# Fitting a nanobody to a DUF5615 protein

How does a binder grip a surface where greasy and charged side chains sit side by side? On this DUF5615 domain-containing protein from a Chloroflexota bacterium, the site spans helix, loop and strand, mixing isoleucines with acidic and basic residues. A partner must cover the hydrocarbon without stranding charges or backbone groups away from water.

The target sequence: MNIFVDENVPLQIVALLRAEGYQVEYVMRQVEDRIILENAYKQRALLITSDKDFERLVLDERKPTAGILLLRVSRTIPIRDRAKILVDVLKHRKNELQGAFTTLTEAIIDIRRPLP

The starting nanobody: QVQLQESGGGLVQAGGSLRLSCAASGRTFSDYTMGWYRQAPGKERELVATILLAGVLNYADSVRGRFTIARDNAKNTVYLQMNSLNPEDTAVYYCNARDYLRTRGERPEYWGQGTQVTVSS

Predicted structure:
């Protein structure tokens, strides 16, 4: 599974994702969200981001996506545990993440899809 | 519908221990994040301990090192082992369950009726 992350995803989380065998690439800040989304889709990459603007692009504007995971795990949770939550979701809900806009907190997995 | 029933509260002297239990009626206990909250008279309800996604344990600072939360999915029960109790732990303790999966905007949340813990000095 290919993964794009934005700059707000901590390096320790990226390191743990890579240790689990995921191919992870950082997206550049000066690239517009629409272009980031288009590039992620072309590579069939899951986009992990803290940027809620992707919600509108996928759910309202129905832009194509291989999946977006909005990372909203509280900073009061130690970073190793935040990574454990993320890795667990990637391992056990891979098929449900495909093509969806998913919001992940320490307590919630909220999976949304554009209506047909 | 899920119903939660707490037990194990009571009166204990400072320095003592209690074990709270929360039994859930339901088919899939593992579908929920589970936690304990408490409310002392005149105070807001506060988090004590939770079992979060991926089994991550979270504790309030005031109880860390003294309390242990654990889950037994086969018995549909969550426990709170409370050690080294002090009078400031006196409160009504509530069990909470929240469905962690949300697919259509709904995320049911359930509370027990509470169990009183009183710690005397």
């Amino acid at each position: 599974m290919n993964i794009f992350v934005d700059e707000n995803v901590p390096l320790q989380i990226v390191a743990l994702l890579r240790a689990e065998g995921y191919q992870v690439e950082y997206v550049m800040r000066q690239v517009e969200d629409r272009i980031i989304l288009e590039n992620a889709y072309k590579q069939r990459a899951l986009l992990i981001t803290s940027d809620k603007d992707f919600e509108r692009l996928v759910l309202d504007e129905r832009k194509p996506t291989a999946g977006i995971l909005l990372l909203r795990v509280s900073r009061t949770i130690p970073i190793r545990d935040r990574a454990k939550i993320l890795v667990d979701v990637l391992k056990h809900r891979k098929n449900e993440l495909q093509g969806a806009f998913t919001t992940l907190t320490e307590a919630i997995i909220d999976i949304r899809r554009p209506l047909p | 519908q899920v119903q939660l029933q707490e037990s194990g509260g009571g009166l204990v002297q400072a320095g003592g221990s209690l074990r709270l239990s929360c039994a859930a009626s339901g088919r899939t206990f593992s579908d929920y994040t589970m936690g304990w909250y408490r409310q002392a008279p005149g105070k807001e309800r506060e988090l004590v301990a939770t079992i979060l996604l991926a089994g991550v344990l979270n504790y309030a600072d005031s109880v860390r090192g003294r309390f242990t939360i654990a889950r037994d999915n086969a018995k549909n029960t969550v426990y709170l082992q409370m050690n080294s109790l002090n009078p400031e732990d006196t409160a009504v303790y509530y069990c909470n369950a929240r469905d962690y999966l949300r697919t259509r905007g709904e995320r049911p949340e359930y509370w027990g009726q509470g169990t009183q813990v009183t710690v005397s000095s």

Numbering runs sequentially along each chain, without an antibody scheme. All structures and binding changes here are a computational model's predictions, not measurements. Each variant edits the nanobody's running best and is compared with it.

1. What does Y100A do in the binder's CDR3 loop? Tyr100 lies against the target's Ile109 and makes a backbone hydrogen bond with it. The edit is computed to be favorable and becomes the running best. Ala100 keeps the bond, while the binder's Asp31 gains a salt bridge to the target's Arg93, which binder Leu101 now touches too. Removing the ring may let the loops settle closer.

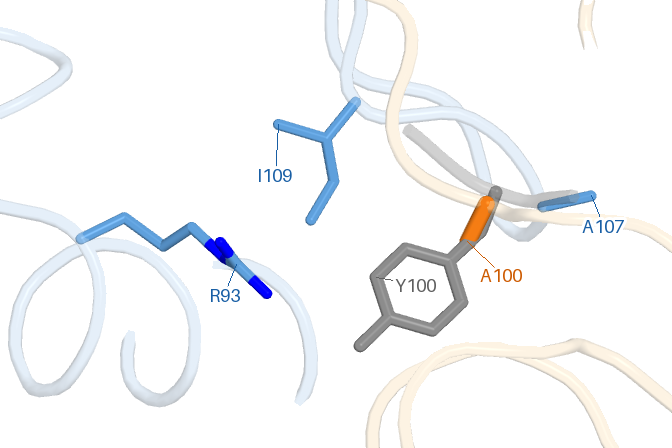
Y100A near target Arg93, Ala107 and Ile109, with the old side chain gray, the new one orange and target residues blue. In every panel, a dashed line is a polar contact in that particular model; the text follows the consensus of the predictions, so the two can differ.

2. How does T33M/L101I fare? In CDR1, Thr33 touches the target's Ala107, while Leu101 meets its Arg93, Ile109 and Ile111. The pair is computed to be unfavorable. Met33 retains its contact, but Ile101 loses Ile111. Reduced hydrophobic coverage could contribute, though this variant cannot separate the edits.

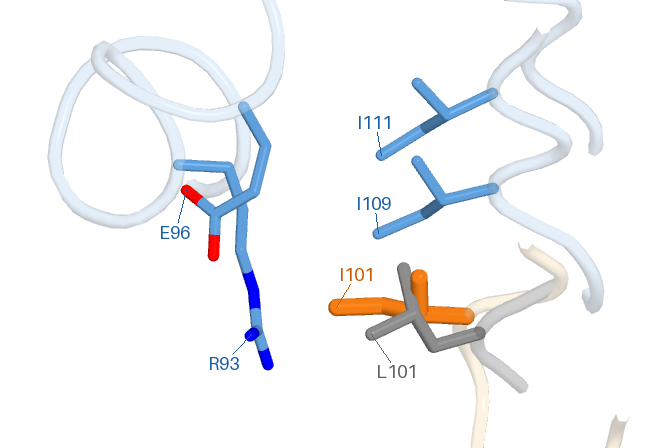
L101I beside target Arg93, Ile109 and Ile111.

3. What comes of L53Y/R102L? Leu53, in CDR2, nestles among the target's Ile85 and Glu106 through Ile109, with a backbone hydrogen bond to Glu106. Arg102 bonds to the backbone of target Ile109 and Ile111 and forms a salt bridge with Asp110. The result is computed to be strongly unfavorable, with no reliable binding geometry. Either added bulk or lost charge might be responsible.

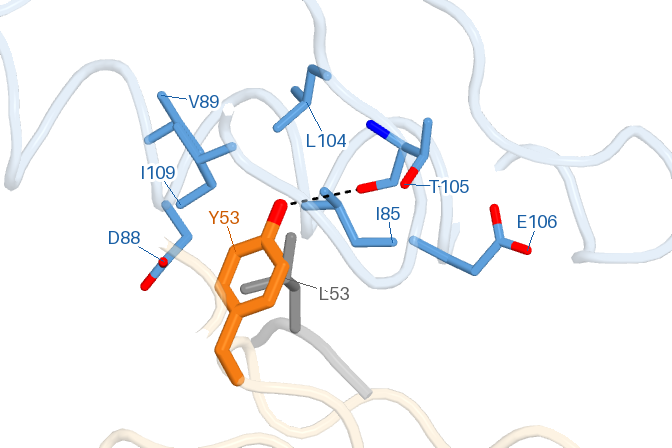
L53Y among target Ile85, Glu106 and Ile109.

4. What about L52E in CDR2? Leu52 rests against the target's Glu106. This edit is computed to be strongly unfavorable, and the model cannot place the nanobody with confidence. Repulsion between neighboring carboxylates is plausible, as is the loss of leucine's nonpolar surface.

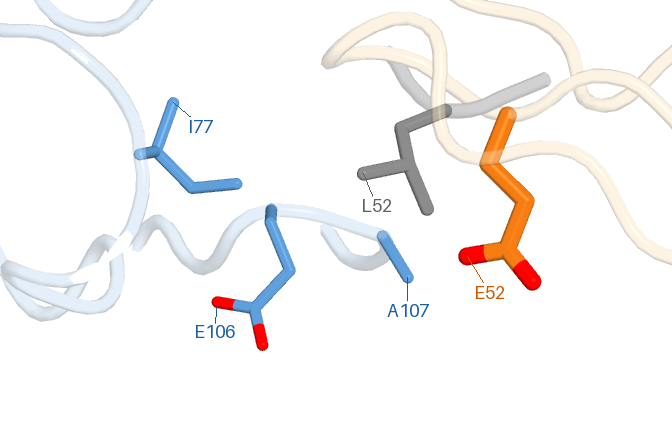
L52E near target Ile77, Glu106 and Ala107.

5. How does the site take L53I? The edit swaps in an isomer where Leu53 bridges the target's helical Ile85 and the stretch from Glu106 to Ile109. It is computed to be strongly unfavorable, leaving the complex uncertain. Isoleucine is similarly greasy but branches nearer the backbone, so shape probably matters here.

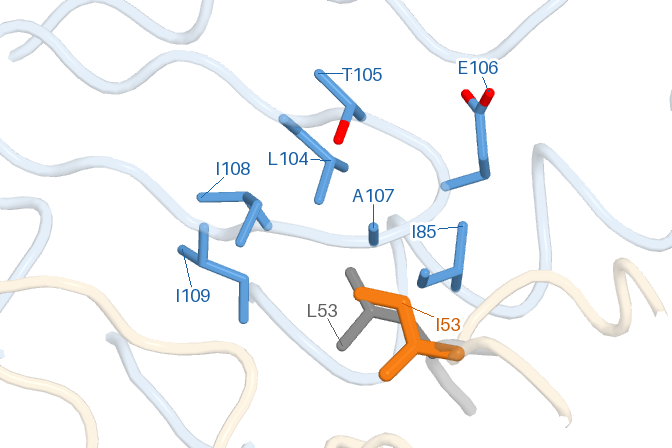
L53I among target Ile85, Ala107 and Ile109.

6. Where does L53Q/R107K lead? Leu53 contacts the target's isoleucine cluster, while CDR3's Arg107 touches target Ile108 and hydrogen-bonds to the backbone of Ala107. Together the edits are computed to be strongly unfavorable, and no dependable arrangement emerges. A polar amide may suit the cluster poorly, but lysine's share is unknown.

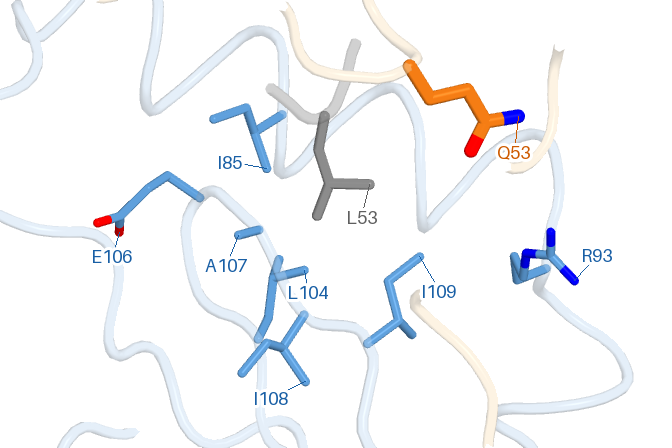
L53Q laid onto the earlier design's pose, near target Ile85, Ile108 and Ile109.

7. What happens with R102Y alone? Arg102 pairs with the target's Asp110 and bonds to the strand backbone on either side. Tyrosine is computed to be unfavorable. It touches target Ile108 and Asp110 and keeps the Ile109 bond, but the salt bridge and Ile111 bond disappear, and binder Leu101 leaves target Arg93. The ring apparently cannot make up for those losses.

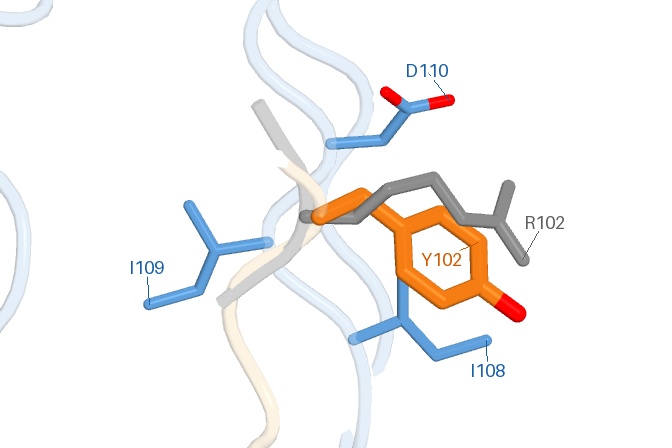
R102Y beside target Ile108, Ile109 and Asp110.

8. How does L53K compare? Leu53 lies against the target's acidic Glu106 as well as its isoleucines. The computed effect is strongly unfavorable, with no trustworthy placement. Lysine probably lacks the right shape, and its charge would be costly to bury among hydrocarbons.

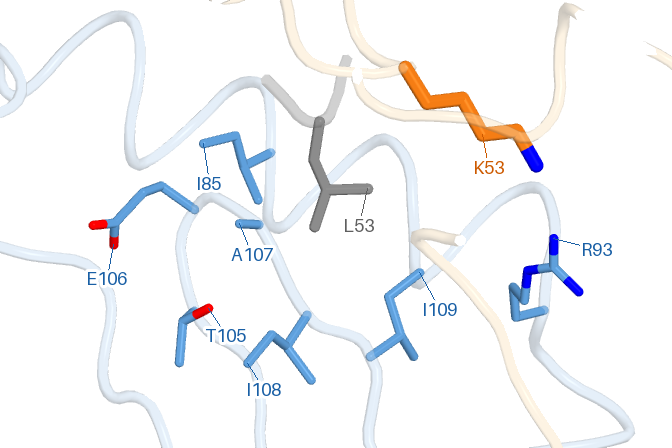
L53K laid onto the earlier design's pose, near target Ile85, Glu106 and Ile109.

9. What does T33M do by itself? Thr33 sits against the target's small Ala107. The edit is computed to be unfavorable. Met33 still touches the alanine, but the salt bridge from binder Asp31 to target Arg93 is gone, suggesting that the longer chain nudges CDR1. This edit could therefore account for variant 2's setback.

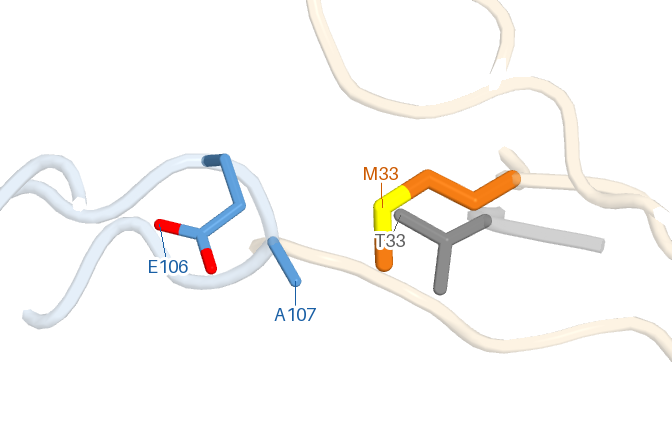
T33M beside target Glu106 and Ala107.

10. What follows from A54E/L57T in CDR2? Ala54 fits against the target helix at Lys84, Ile85 and Asp88, with a backbone hydrogen bond to Lys84. Leu57 has no lasting target contact. The combination is computed to be strongly unfavorable, and its docking is uncertain. Glutamate might crowd the helix or repel Asp88, although an indirect effect of Thr57 remains possible.

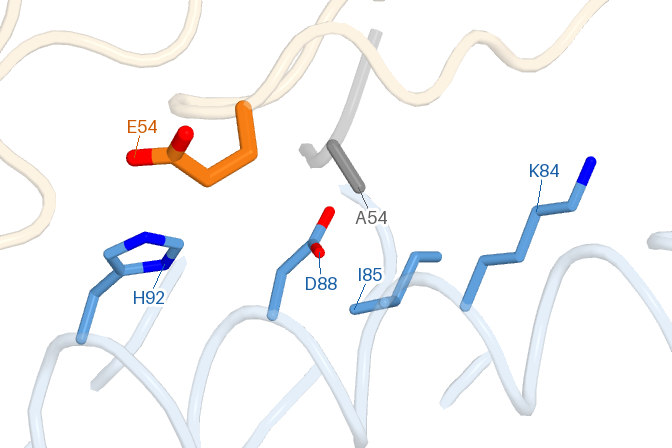
A54E near target Lys84, Ile85 and Asp88.

11. How about L52K/A100T? Leu52 touches the target's Glu106, and Ala100 bonds through its backbone to target Ile109. This variant is computed to be strongly unfavorable, without a credible complex. Since designs with either charge at 52 fare badly, losing leucine's packing may be the common cause, though Thr100 confounds the comparison.

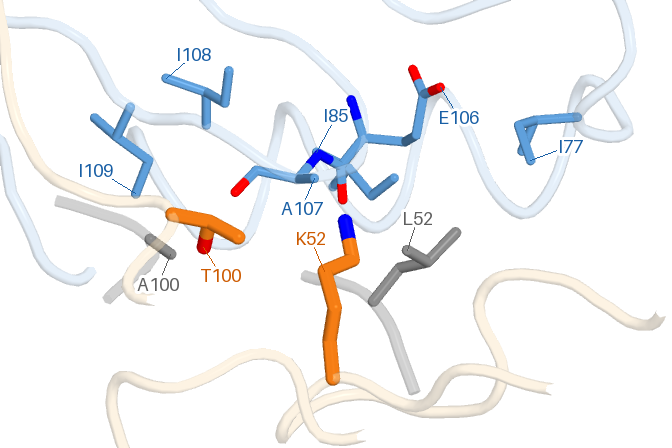
L52K/A100T laid onto the earlier design's pose, near target Glu106 and Ile109.

12. What is the effect of A54N/T103M? Ala54 meets the target helix around Lys84, while CDR3's Thr103 only grazes target Ile111. The pair is computed to be strongly unfavorable, and the interface cannot be confidently modelled. As in variant 10, a larger residue at 54 may lack room, but neither variant isolates that position.

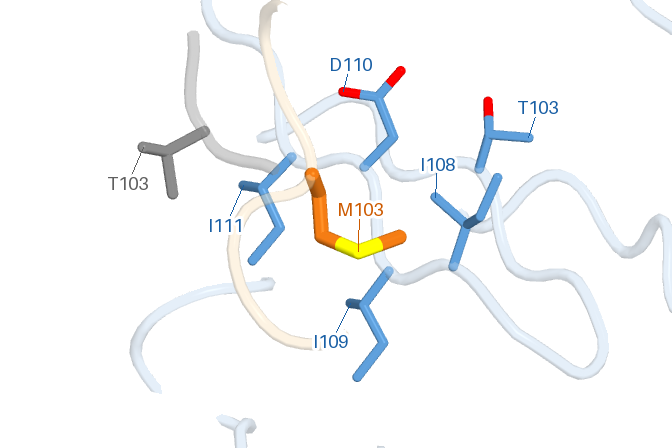
The binder's T103M laid onto the earlier design's pose, near target Asp110 and Ile111.

13. What does L53P bring? Leu53 engages the target with both its side chain and its backbone, the latter bonding to Glu106. Proline is computed to be strongly unfavorable, yielding no convincing pose. Its ring shortens the side chain, restricts the backbone and removes the amide hydrogen, any of which could spoil the fit.

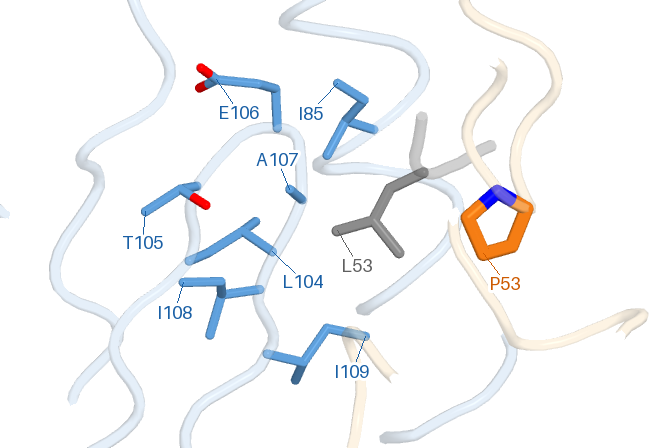
L53P laid onto the earlier design's pose, near target Ile85, Glu106 and Ile109.

14. And L53V? Leu53 spans the space between the target's Ile85 and Ile109. The smaller hydrophobe is computed to be strongly unfavorable, again with unreliable geometry. Valine branches early, like isoleucine, reinforcing the inference that this spot needs leucine's particular reach and shape.

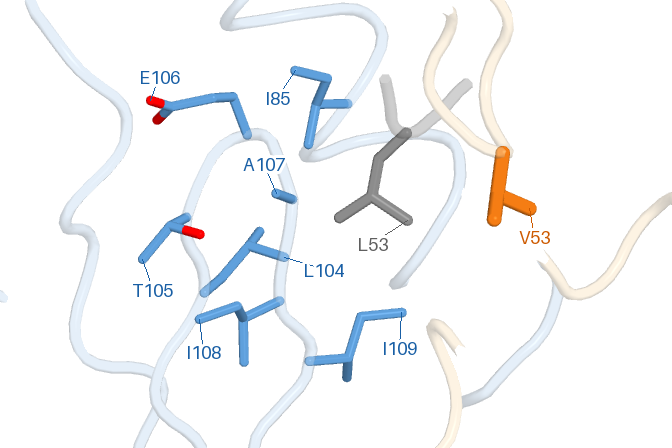
L53V laid onto the earlier design's pose, near target Ile85, Ala107 and Ile109.

15. What changes with L101G? Leu101 covers the target's Arg93, Ile109 and Ile111. Removing its side chain is computed to be strongly unfavorable. Gly101 makes a backbone hydrogen bond to Arg93, binder Arg98 reaches target Ile108, and binder Arg107 engages target Asp110 and the Ile109 backbone. However, binder Asp31 loses its salt bridge, and Arg102 loses its Ile109 bond and its packing against Asp110. Leucine likely both covers the isoleucines and steadies CDR3.

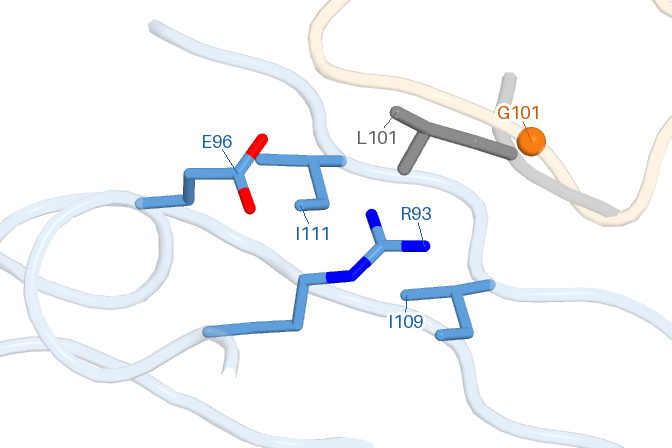
L101G near target Arg93, Ile109 and Ile111.

16. How does T33V/D99P turn out? Thr33 touches the target's Ala107, while CDR3's Asp99 makes no persistent target contact. The pair is computed to be favorable and becomes the running best. Val33 keeps its contact, Pro99 adds none, and binder Arg107 lets go of target Ala107 and Ile108. The contacts do not explain the gain. Valine offers threonine's shape without the hydroxyl, and proline may stiffen the loop, but neither edit is isolated.

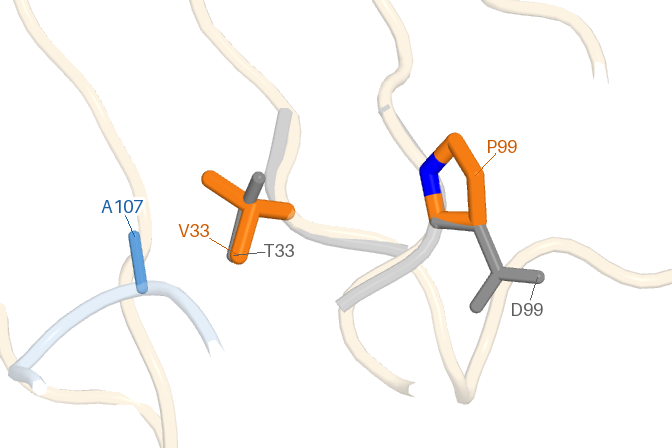
T33V/D99P with target Ala107.

17. Does G55D matter? Gly55, in CDR2, has no consistent contact with the target. The edit is computed to be roughly neutral, so the running best stands. Asp55 also stays clear of the target, probably leaving its charge in water.

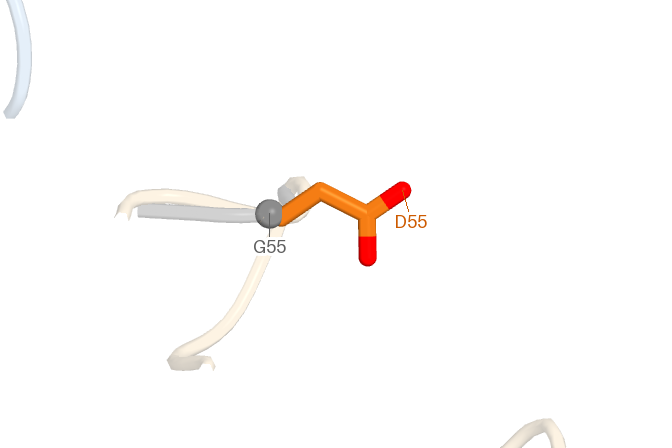
G55D, with no target residue close enough to draw.

18. What results from D31I/L53H? In the running best, Asp31 no longer holds a steady target contact, while Leu53 still sits between the target's Ile85 and Ile109. The pair is computed to be strongly unfavorable, with no well-defined complex. Given the other variants at 53, histidine's flat, polar ring is the likelier cause, though Ile31 may contribute.

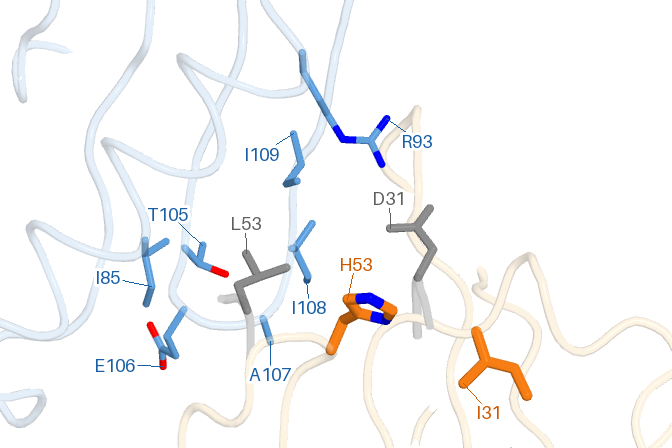
D31I/L53H laid onto the earlier design's pose, near target Ile85, Arg93 and Ile109.

The overall best is variant 16, carrying T33V/D99P/Y100A. Relative to the start it is computed to be strongly favorable, and its interface is predicted with confidence.

The final nanobody: QVQLQESGGGLVQAGGSLRLSCAASGRTFSDYVMGWYRQAPGKERELVATILLAGVLNYADSVRGRFTIARDNAKNTVYLQMNSLNPEDTAVYYCNARPALRTRGERPEYWGQGTQVTVSS

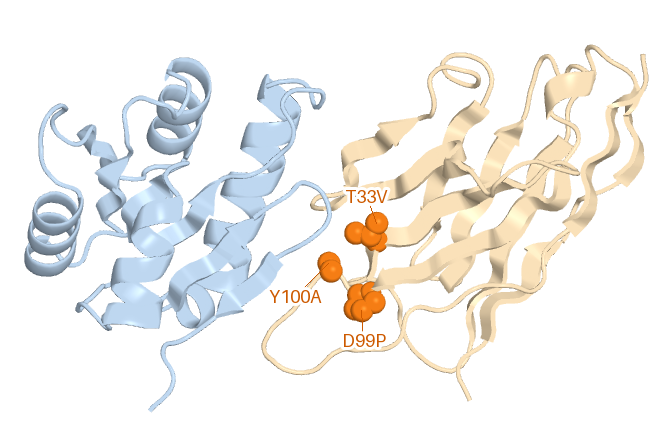
The final complex, with the target pale blue, the binder pale orange and side chains that differ from the start as orange spheres.

## What this target wants

The predictions favor a closely fitted, nonpolar CDR2. The binder's Leu53 belongs between target Ile85 and the Glu106 to Ile109 stretch, bonded to the Glu106 backbone. Every design replacing it fares much worse, even with isoleucine or valine. Around it, binder Leu52 rests on target Glu106, Ala54 sits against the helix, and Val56 touches target Asp81 and Ile85. Avoid charge at 52 and, on less direct evidence, larger polar residues at 54. Position 55 tolerates aspartate without predicted benefit.

In CDR3, the predictions favor backbone pairing with the target strand at Ile109 and Ile111. That means alanine over tyrosine at binder position 100, leucine at 101 to cover those isoleucines, and arginine at 102 beside target Asp110, although the final model retains no salt bridge there. Avoid glycine at 101 and tyrosine at 102. In CDR1, they favor a compact residue at 33 against target Ala107, avoiding methionine, with Val33 and CDR3's Pro99 supported only as a pair.